# Antibody Fv variants against a Peptoniphilus DUF1659 domain-containing protein

Target, the DUF1659 domain-containing protein (residues unprefixed): MAKVNVSRKLKTKLNAGLGKNGKESYKTISLDRLEENVSTENALKVGEFIGKIVDKKVKSVTKVSEEEITSEL

Starting Fv (heavy chain H: and light chain L:, each numbered sequentially): VH: EVQLVESGGGLVQPGGSLRLSCAASGFTLRLYYMHWVRQAPGKGLEWVASIYIIIGSTSYADSVKGRFTISADTSKNTAYLQMNSLRAEDTAVYYCARDHLSFSEESGRISYAGLAYWGQGTLVTVSS VL: DIQMTQSPSSLSASVGDRVTITCRASQSINKYLAWYQQKPGKAPKLLIYSGSTLQSGVPSRFSGSRSGTDFTLTISSLQPEDFATYYCQQENRRSYTFGQGTKVEIK

In silico complex, binder last:
Amino acid sequence: MAKVNVSRKLKTKLNAGLGKNGKESYKTISLDRLEENVSTENALKVGEFIGKIVDKKVKSVTKVSEEEITSEL
Amino acid sequence: EVQLVESGGGLVQPGGSLRLSCAASGFTLRLYYMHWVRQAPGKGLEWVASIYIIIGSTSYADSVKGRFTISADTSKNTAYLQMNSLRAEDTAVYYCARDHLSFSEESGRISYAGLAYWGQGTLVTVSS
Amino acid sequence: DIQMTQSPSSLSASVGDRVTITCRASQSINKYLAWYQQKPGKAPKLLIYSGSTLQSGVPSRFSGSRSGTDFTLTISSLQPEDFATYYCQQENRRSYTFGQGTKVEIK
């Protein structure tokens, strides 16, 4: 019987200023073990707070879910 | 200096209610998970409730679900535990605790793990 | 809820002994286990988090390890200040259950 392990992260994409080519550059900060069923509004609240911690503007916030599927031992 | 100070404990009859407070100083409460952990006299530690304050997400031990409510007031930098329908088995020292927040700018990771800061506790006695 | 079975419930040891304490989770908790020390009349003190990461200010004689759902706290050379009760705790975000505790006493 297979088992499924779920990991959830919040990735906050932050404006990191201009890059070598004069285009906007970005840095992503990942928050591990995001809770299940976080709303888009609440995900934005968390991402915006992370932006305040590092003093950078938030470009976007992404909820990431990954499933690891393994055989039962 | 990070400090947590619990208050609101006392003697209460079965079926009664109490509200515990956890006044925080030295950090902004909103960033963190906050927890209540209790210890009955001569017994082990028992997790009671947790809150992720920035989004208001809560969780409870099965033994207290429906009777206890964890909350926070960020304007007062204080977390609370509202305890209703108290029973003799709720008699314990109640601790509030804050998790460890690790941030690595190099790796771009933020995580919470472990209860790094604890208050000194407040005693709740539920007795006829 | 996830049950944490901690063993032994107590042990007697001498200064300088190597002490091991085991916690078993009833299901997978990944690496997300913490160890605490508690002395009488005091709040618990975090020793180790995430299975094996030593908290700042904790002596290096403390270590944590994991094999599947079995976690071990080791004190490599017991000191007089290490006589205390030790607890494990899982941290799966839905619950934060503790083991029953292990009292480490002077022999």

All structures and outcomes described here were model predictions, and none came from an experiment.

## CDR-H3 and the target strand

H:R109->P + L:Y32->E replaced a salt bridge partner of D32 and a CDR-L1 ring lying against R33. The variant was predicted to bind far less readily than the baseline, initially the starting design. It could not be placed reliably; proline may have distorted a loop that paired with the target backbone.

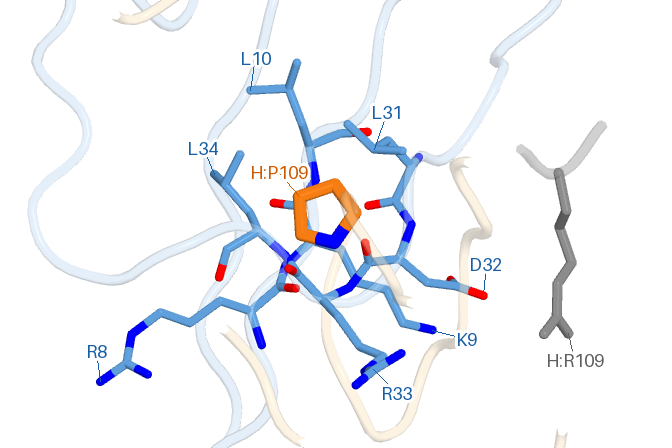
H:R109->P, overlaid on the baseline pose near L31, D32 and R33, with the old side chain gray, the new one orange and target residues blue. Dashes in these pictures mark polar contacts in a single prediction; a bond that most other predictions lack is treated as absent in the text.

H:Y33->Q + H:I110->L altered a CDR-H1 hydrogen bond donor to E35 and an isoleucine that nestled against I29, L31 and I50 while pairing with the S30 and D32 backbone. The predicted effect on binding was a large reduction. No dependable pose emerged, leaving either mutation a possible cause.

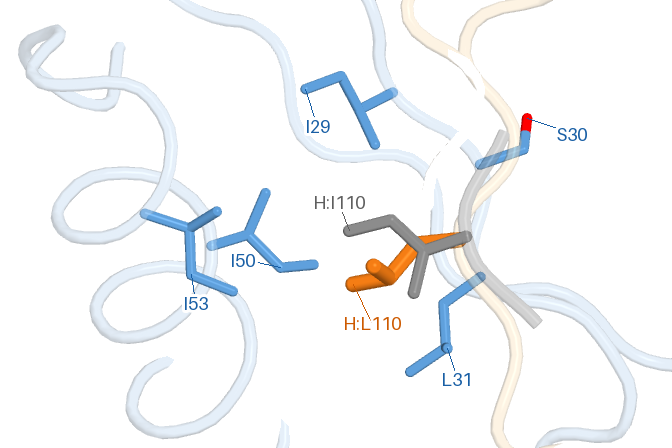
H:I110->L beside I29, L31 and I50.

H:I54->F + H:I110->T changed the same isoleucine and a CDR-H2 residue touching V46 and F49. Modelled binding deteriorated sharply. The complex was uncertain, but the smaller, polar threonine probably suited its hydrophobic surroundings poorly.

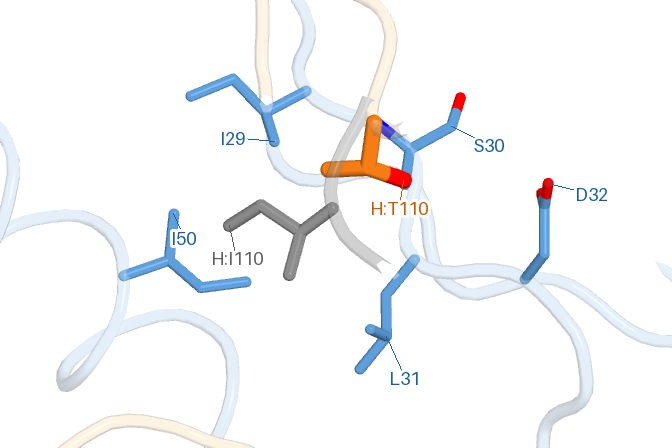
H:I110->T beside I29, L31 and I50.

H:F103->Y + H:G108->P replaced a ring contacting I29 and V54 and a glycine hydrogen-bonded to the S30 backbone. The variant was expected to bind about as before and was not retained. H:Y103 only grazed K27 and I29, while H:P108 kept the backbone bond and rested on both residues, so gain and loss may have cancelled.

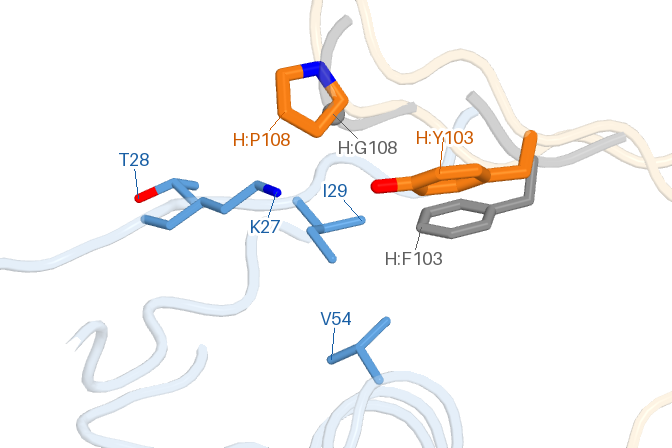
H:G108->P + H:F103->Y near K27, I29 and V54.

H:R109->K + H:Y112->F changed the salt bridge partner of D32 and a ring resting on L31. Predicted binding got better, and this variant became the baseline. H:K109 merely brushed S30, suggesting that the bridge was dispensable. H:F112 reached F49 as well as L31 and made a backbone hydrogen bond to R33; losing the hydroxyl plausibly suited this nonpolar patch. H:S111 gained a hydrogen bond to R33 and H:I54 one to N42, although several other contacts with F49 and I53 lapsed.

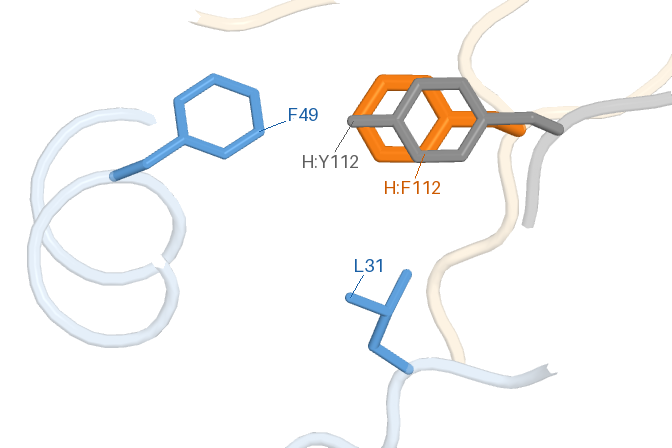
H:Y112->F beside L31 and F49.

## The target helix and the D32–E36 segment

H:L101->R + L:Y32->S replaced a CDR-H3 leucine touching I53 and a tyrosine that lay against D32 and R33, hydrogen-bonding to D32. The variant was predicted to engage the target much less readily. Its placement was unresolved; a charge beside hydrophobic I53 or the missing ring could each have been costly.

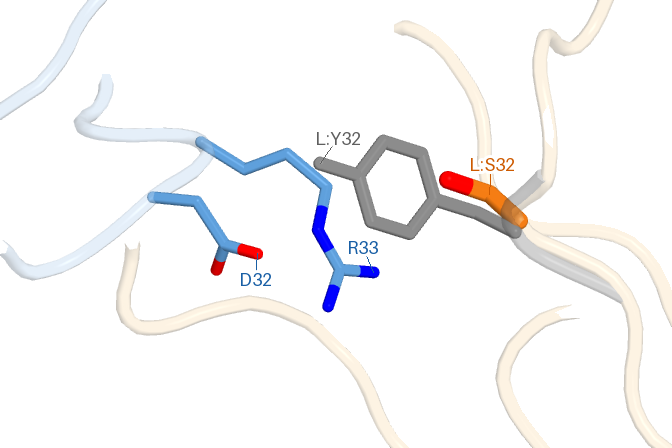
L:Y32->S, overlaid on the baseline pose near D32 and R33.

H:I55->R + H:F112->S altered a CDR-H2 contact with E35 and V38 and the ring against L31 and F49. The computed effect on binding was a large reduction. The pose changed, H:R55 found no stable partner, and H:S112 kept only the backbone bond to R33, presumably being too small and polar to replace the ring.

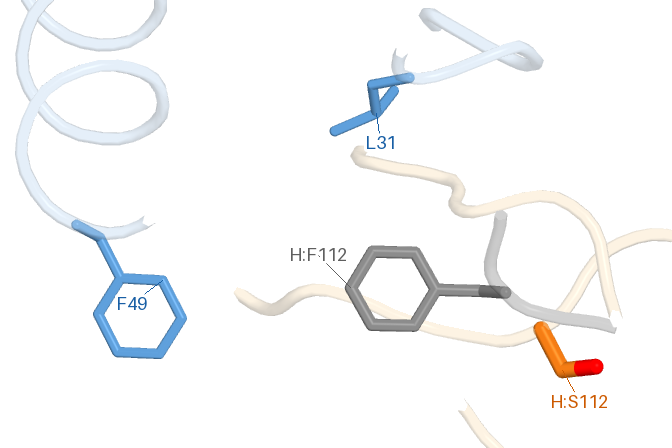
H:F112->S beside L31 and F49.

H:G108->Y + L:R93->E changed the glycine paired with S30 and a CDR-L3 arginine pressed against the like-charged R33. Modelled binding deteriorated greatly. No reliable complex was obtained, so any benefit from reversing the charge could not be judged.

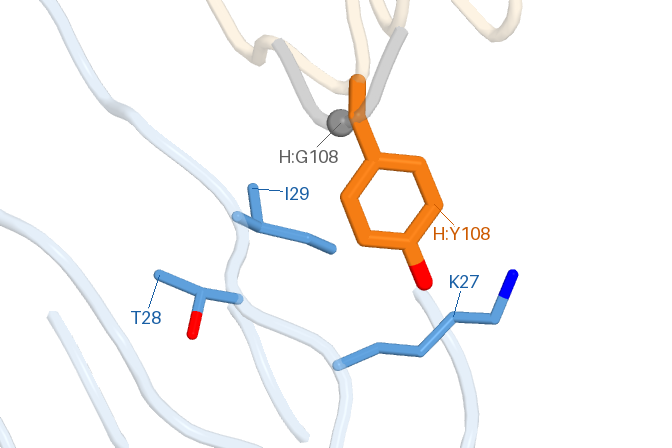
H:G108->Y near K27, T28 and I29.

H:S57->T + H:G108->V replaced a CDR-H2 serine that skimmed E35 and the same glycine. The variant was expected to bind far more loosely. Its position was uncertain; since proline had been tolerated at H:108, valine may have favored an unsuitable loop conformation.

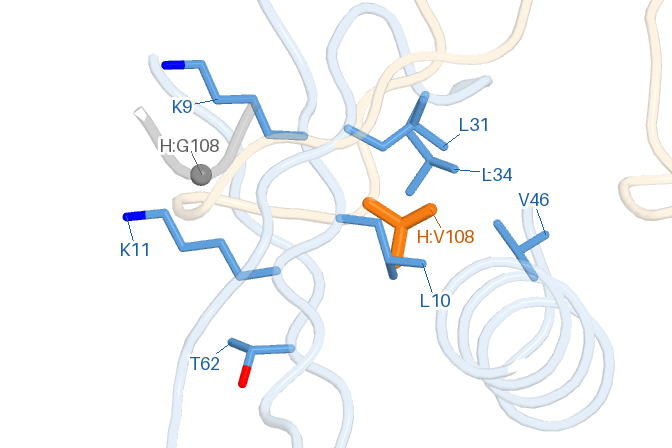
H:G108->V, overlaid on the baseline pose near L10, L31 and V46.

H:I54->H + L:R93->H changed the arginine beside R33 and an isoleucine that touched K45 and V46 and made a backbone hydrogen bond to N42. Predicted binding got much worse. The complex was poorly defined, though an aromatic ring at H:54 may have fitted the helix badly.

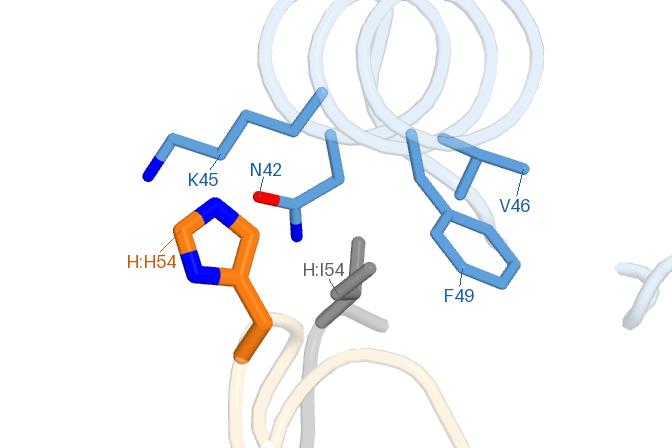
H:I54->H, overlaid on the baseline pose near N42, K45, V46 and F49.

H:S57->F + L:E91->Q altered the serine near E35 and a CDR-L3 glutamate with a backbone hydrogen bond to R33. The variant was computed to bind far less readily. No trustworthy pose resulted; crowding near E35 and lost negative charge near R33 were both plausible causes.

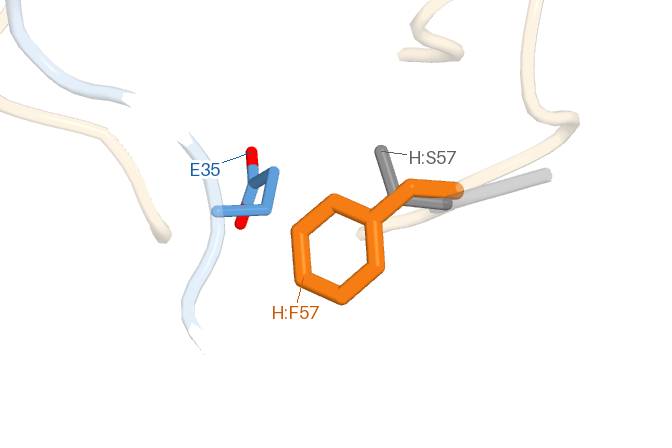
H:S57->F, overlaid on the baseline pose near E35.

## The I29–L31 patch and its margins

H:I55->V + H:I110->T shortened the side chains contacting E35 and V38, and I29, L31 and I50, respectively. The predicted effect on binding was a steep reduction. The Fv again had no settled position, consistent with a need for hydrophobic bulk at H:110.

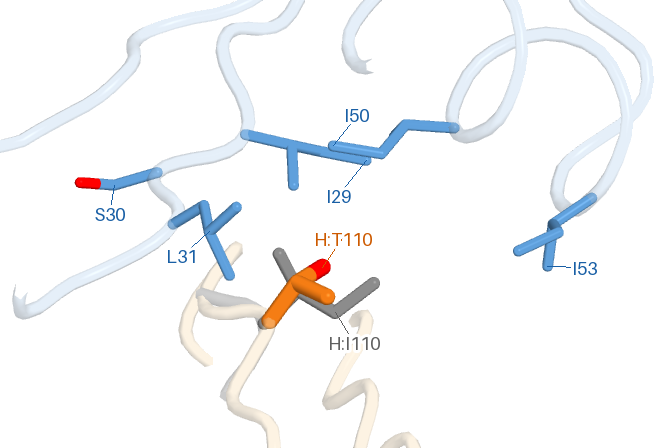
H:I110->T beside I29, L31 and I50.

H:I110->L + H:S111->G changed that isoleucine and the serine hydrogen-bonded to D32 and R33. Modelled binding deteriorated severely. H:L110 paired with the S30 and D32 backbone and touched L31 and I50, but missed I29. H:G111 lost the serine's bonds, H:F112 left F49, and L:Y32 left D32. Both side-chain shape and the hydroxyl probably mattered.

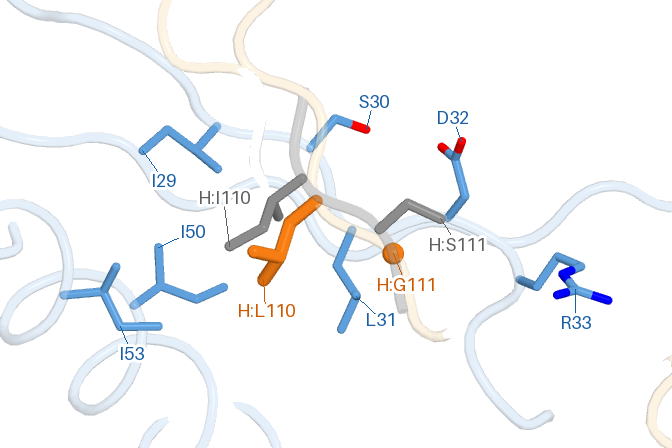
H:I110->L + H:S111->G near I29, L31, D32, R33 and I50.

H:R30->G + L:Y32->D replaced a CDR-H1 arginine with no persistent contact and the tyrosine spanning D32 and R33. The variant was expected to bind much more loosely. H:G30 remained unengaged, and L:D32 touched R33 but lost the target's D32, which may have repelled it. The H:I54 bond to N42, the H:S111 bond to R33 and the H:F112 contact with F49 also disappeared.

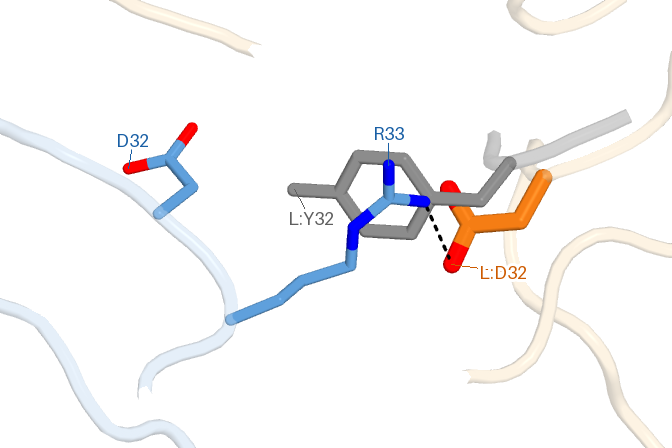
L:Y32->D beside the target's D32 and R33.

H:G108->Q + H:F112->L changed the glycine paired with S30 and the ring bridging L31 and F49. Predicted binding got worse. H:Q108 kept the backbone bond and added contact with I29, but H:L112 no longer reached F49, and H:S111 lost its hydrogen bonds. New packing at E35 and N42 apparently did not compensate.

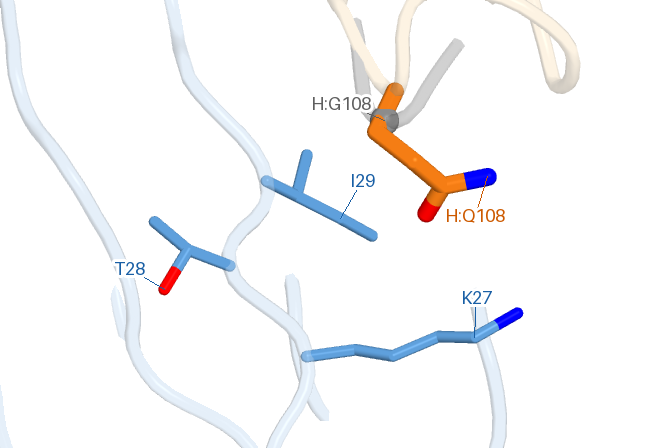
H:G108->Q near K27, T28 and I29.

## CDR-L3 and the R33–E36 loop

H:R30->S + L:R94->Y replaced the unengaged arginine and a salt bridge partner of E36. The variant was predicted to bind more readily and became the baseline. H:S30 made no lasting contact, and L:Y94 only lightly touched R8, E35 and E36, so these contacts did not explain the gain.

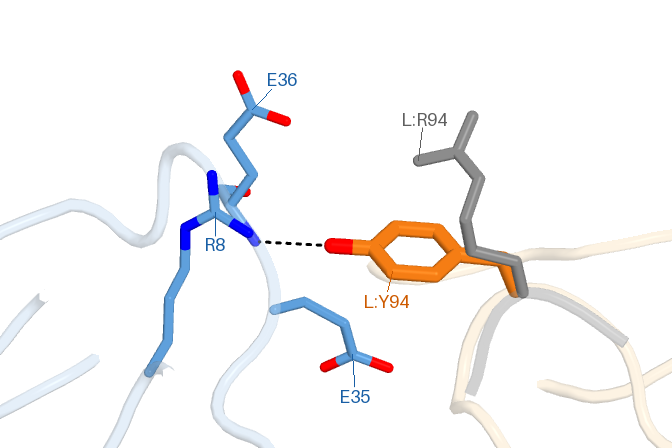
L:R94->Y near R8, E35 and E36.

H:S57->L + L:E91->D altered a serine now hydrogen-bonded to E35 and a glutamate that held R33 through a salt bridge and a backbone hydrogen bond. The computed effect on binding was a large reduction. L:D91 kept both interactions, whereas H:L57 only leaned on E35. H:Y33 also lost its bond to E35, H:I54 lost its bond to N42, and L:R93 approached the like-charged R8. Weaker hydrogen bonding around E35 was a likely contributor.

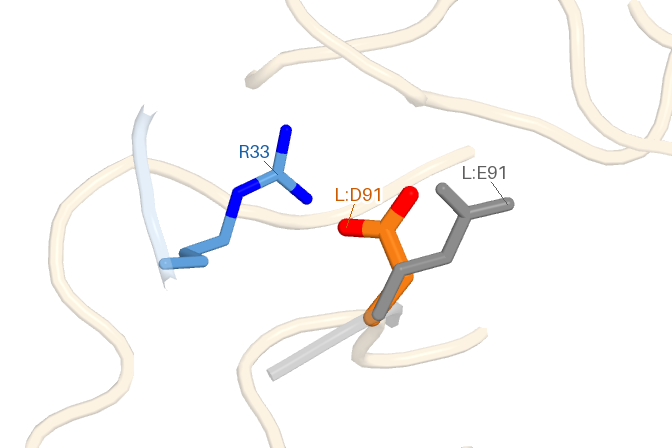
L:E91->D beside R33.

## The complete interface

The best design carried H:R30->S + H:R109->K + H:Y112->F + L:R94->Y. It was predicted to bind far better than the starting Fv, with moderate confidence in the modelled interface.

Final sequence: VH: EVQLVESGGGLVQPGGSLRLSCAASGFTLSLYYMHWVRQAPGKGLEWVASIYIIIGSTSYADSVKGRFTISADTSKNTAYLQMNSLRAEDTAVYYCARDHLSFSEESGKISFAGLAYWGQGTLVTVSS VL: DIQMTQSPSSLSASVGDRVTITCRASQSINKYLAWYQQKPGKAPKLLIYSGSTLQSGVPSRFSGSRSGTDFTLTISSLQPEDFATYYCQQENRYSYTFGQGTKVEIK

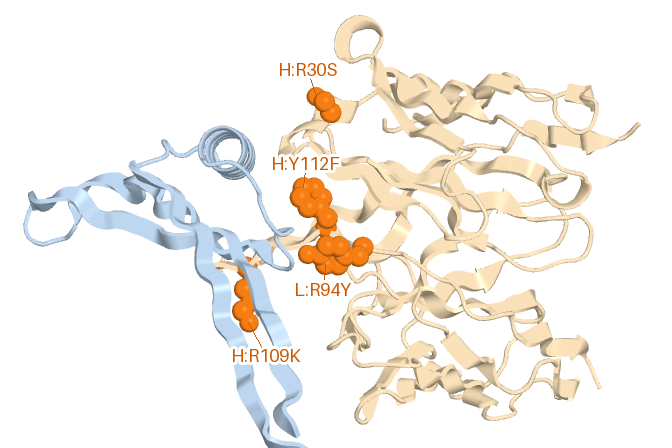
The final complex, with the target pale blue, the binder pale orange and side chains differing from the start as orange spheres.

Because mutations came in pairs, preferences at single positions remained inferences. The predictions favored a CDR-H3 that paired with the S30 backbone through H:G108 and H:I110 and covered the hydrophobic surface: isoleucine at H:110 against I29, L31 and I50, phenylalanine at H:112 against L31 and F49, and nonpolar H:L101 and H:F103 against I53 and V54. Isoleucines at H:54 and H:55 suited V46 and V38.

At the charged segment, the predictions favored hydroxyl-bearing residues, with H:S111 and L:Y32 at D32 and R33, and H:Y33 and H:S57 at E35, together with glutamate at L:91 opposite R33. The original salt bridges to D32 and E36 appeared unnecessary. They disfavored variants that put polar or charged side chains on the hydrophobic surface, reshaped H:I110, shrank H:F112, removed the L:Y32 ring, enlarged H:S57, or placed the tested residues other than proline at H:108.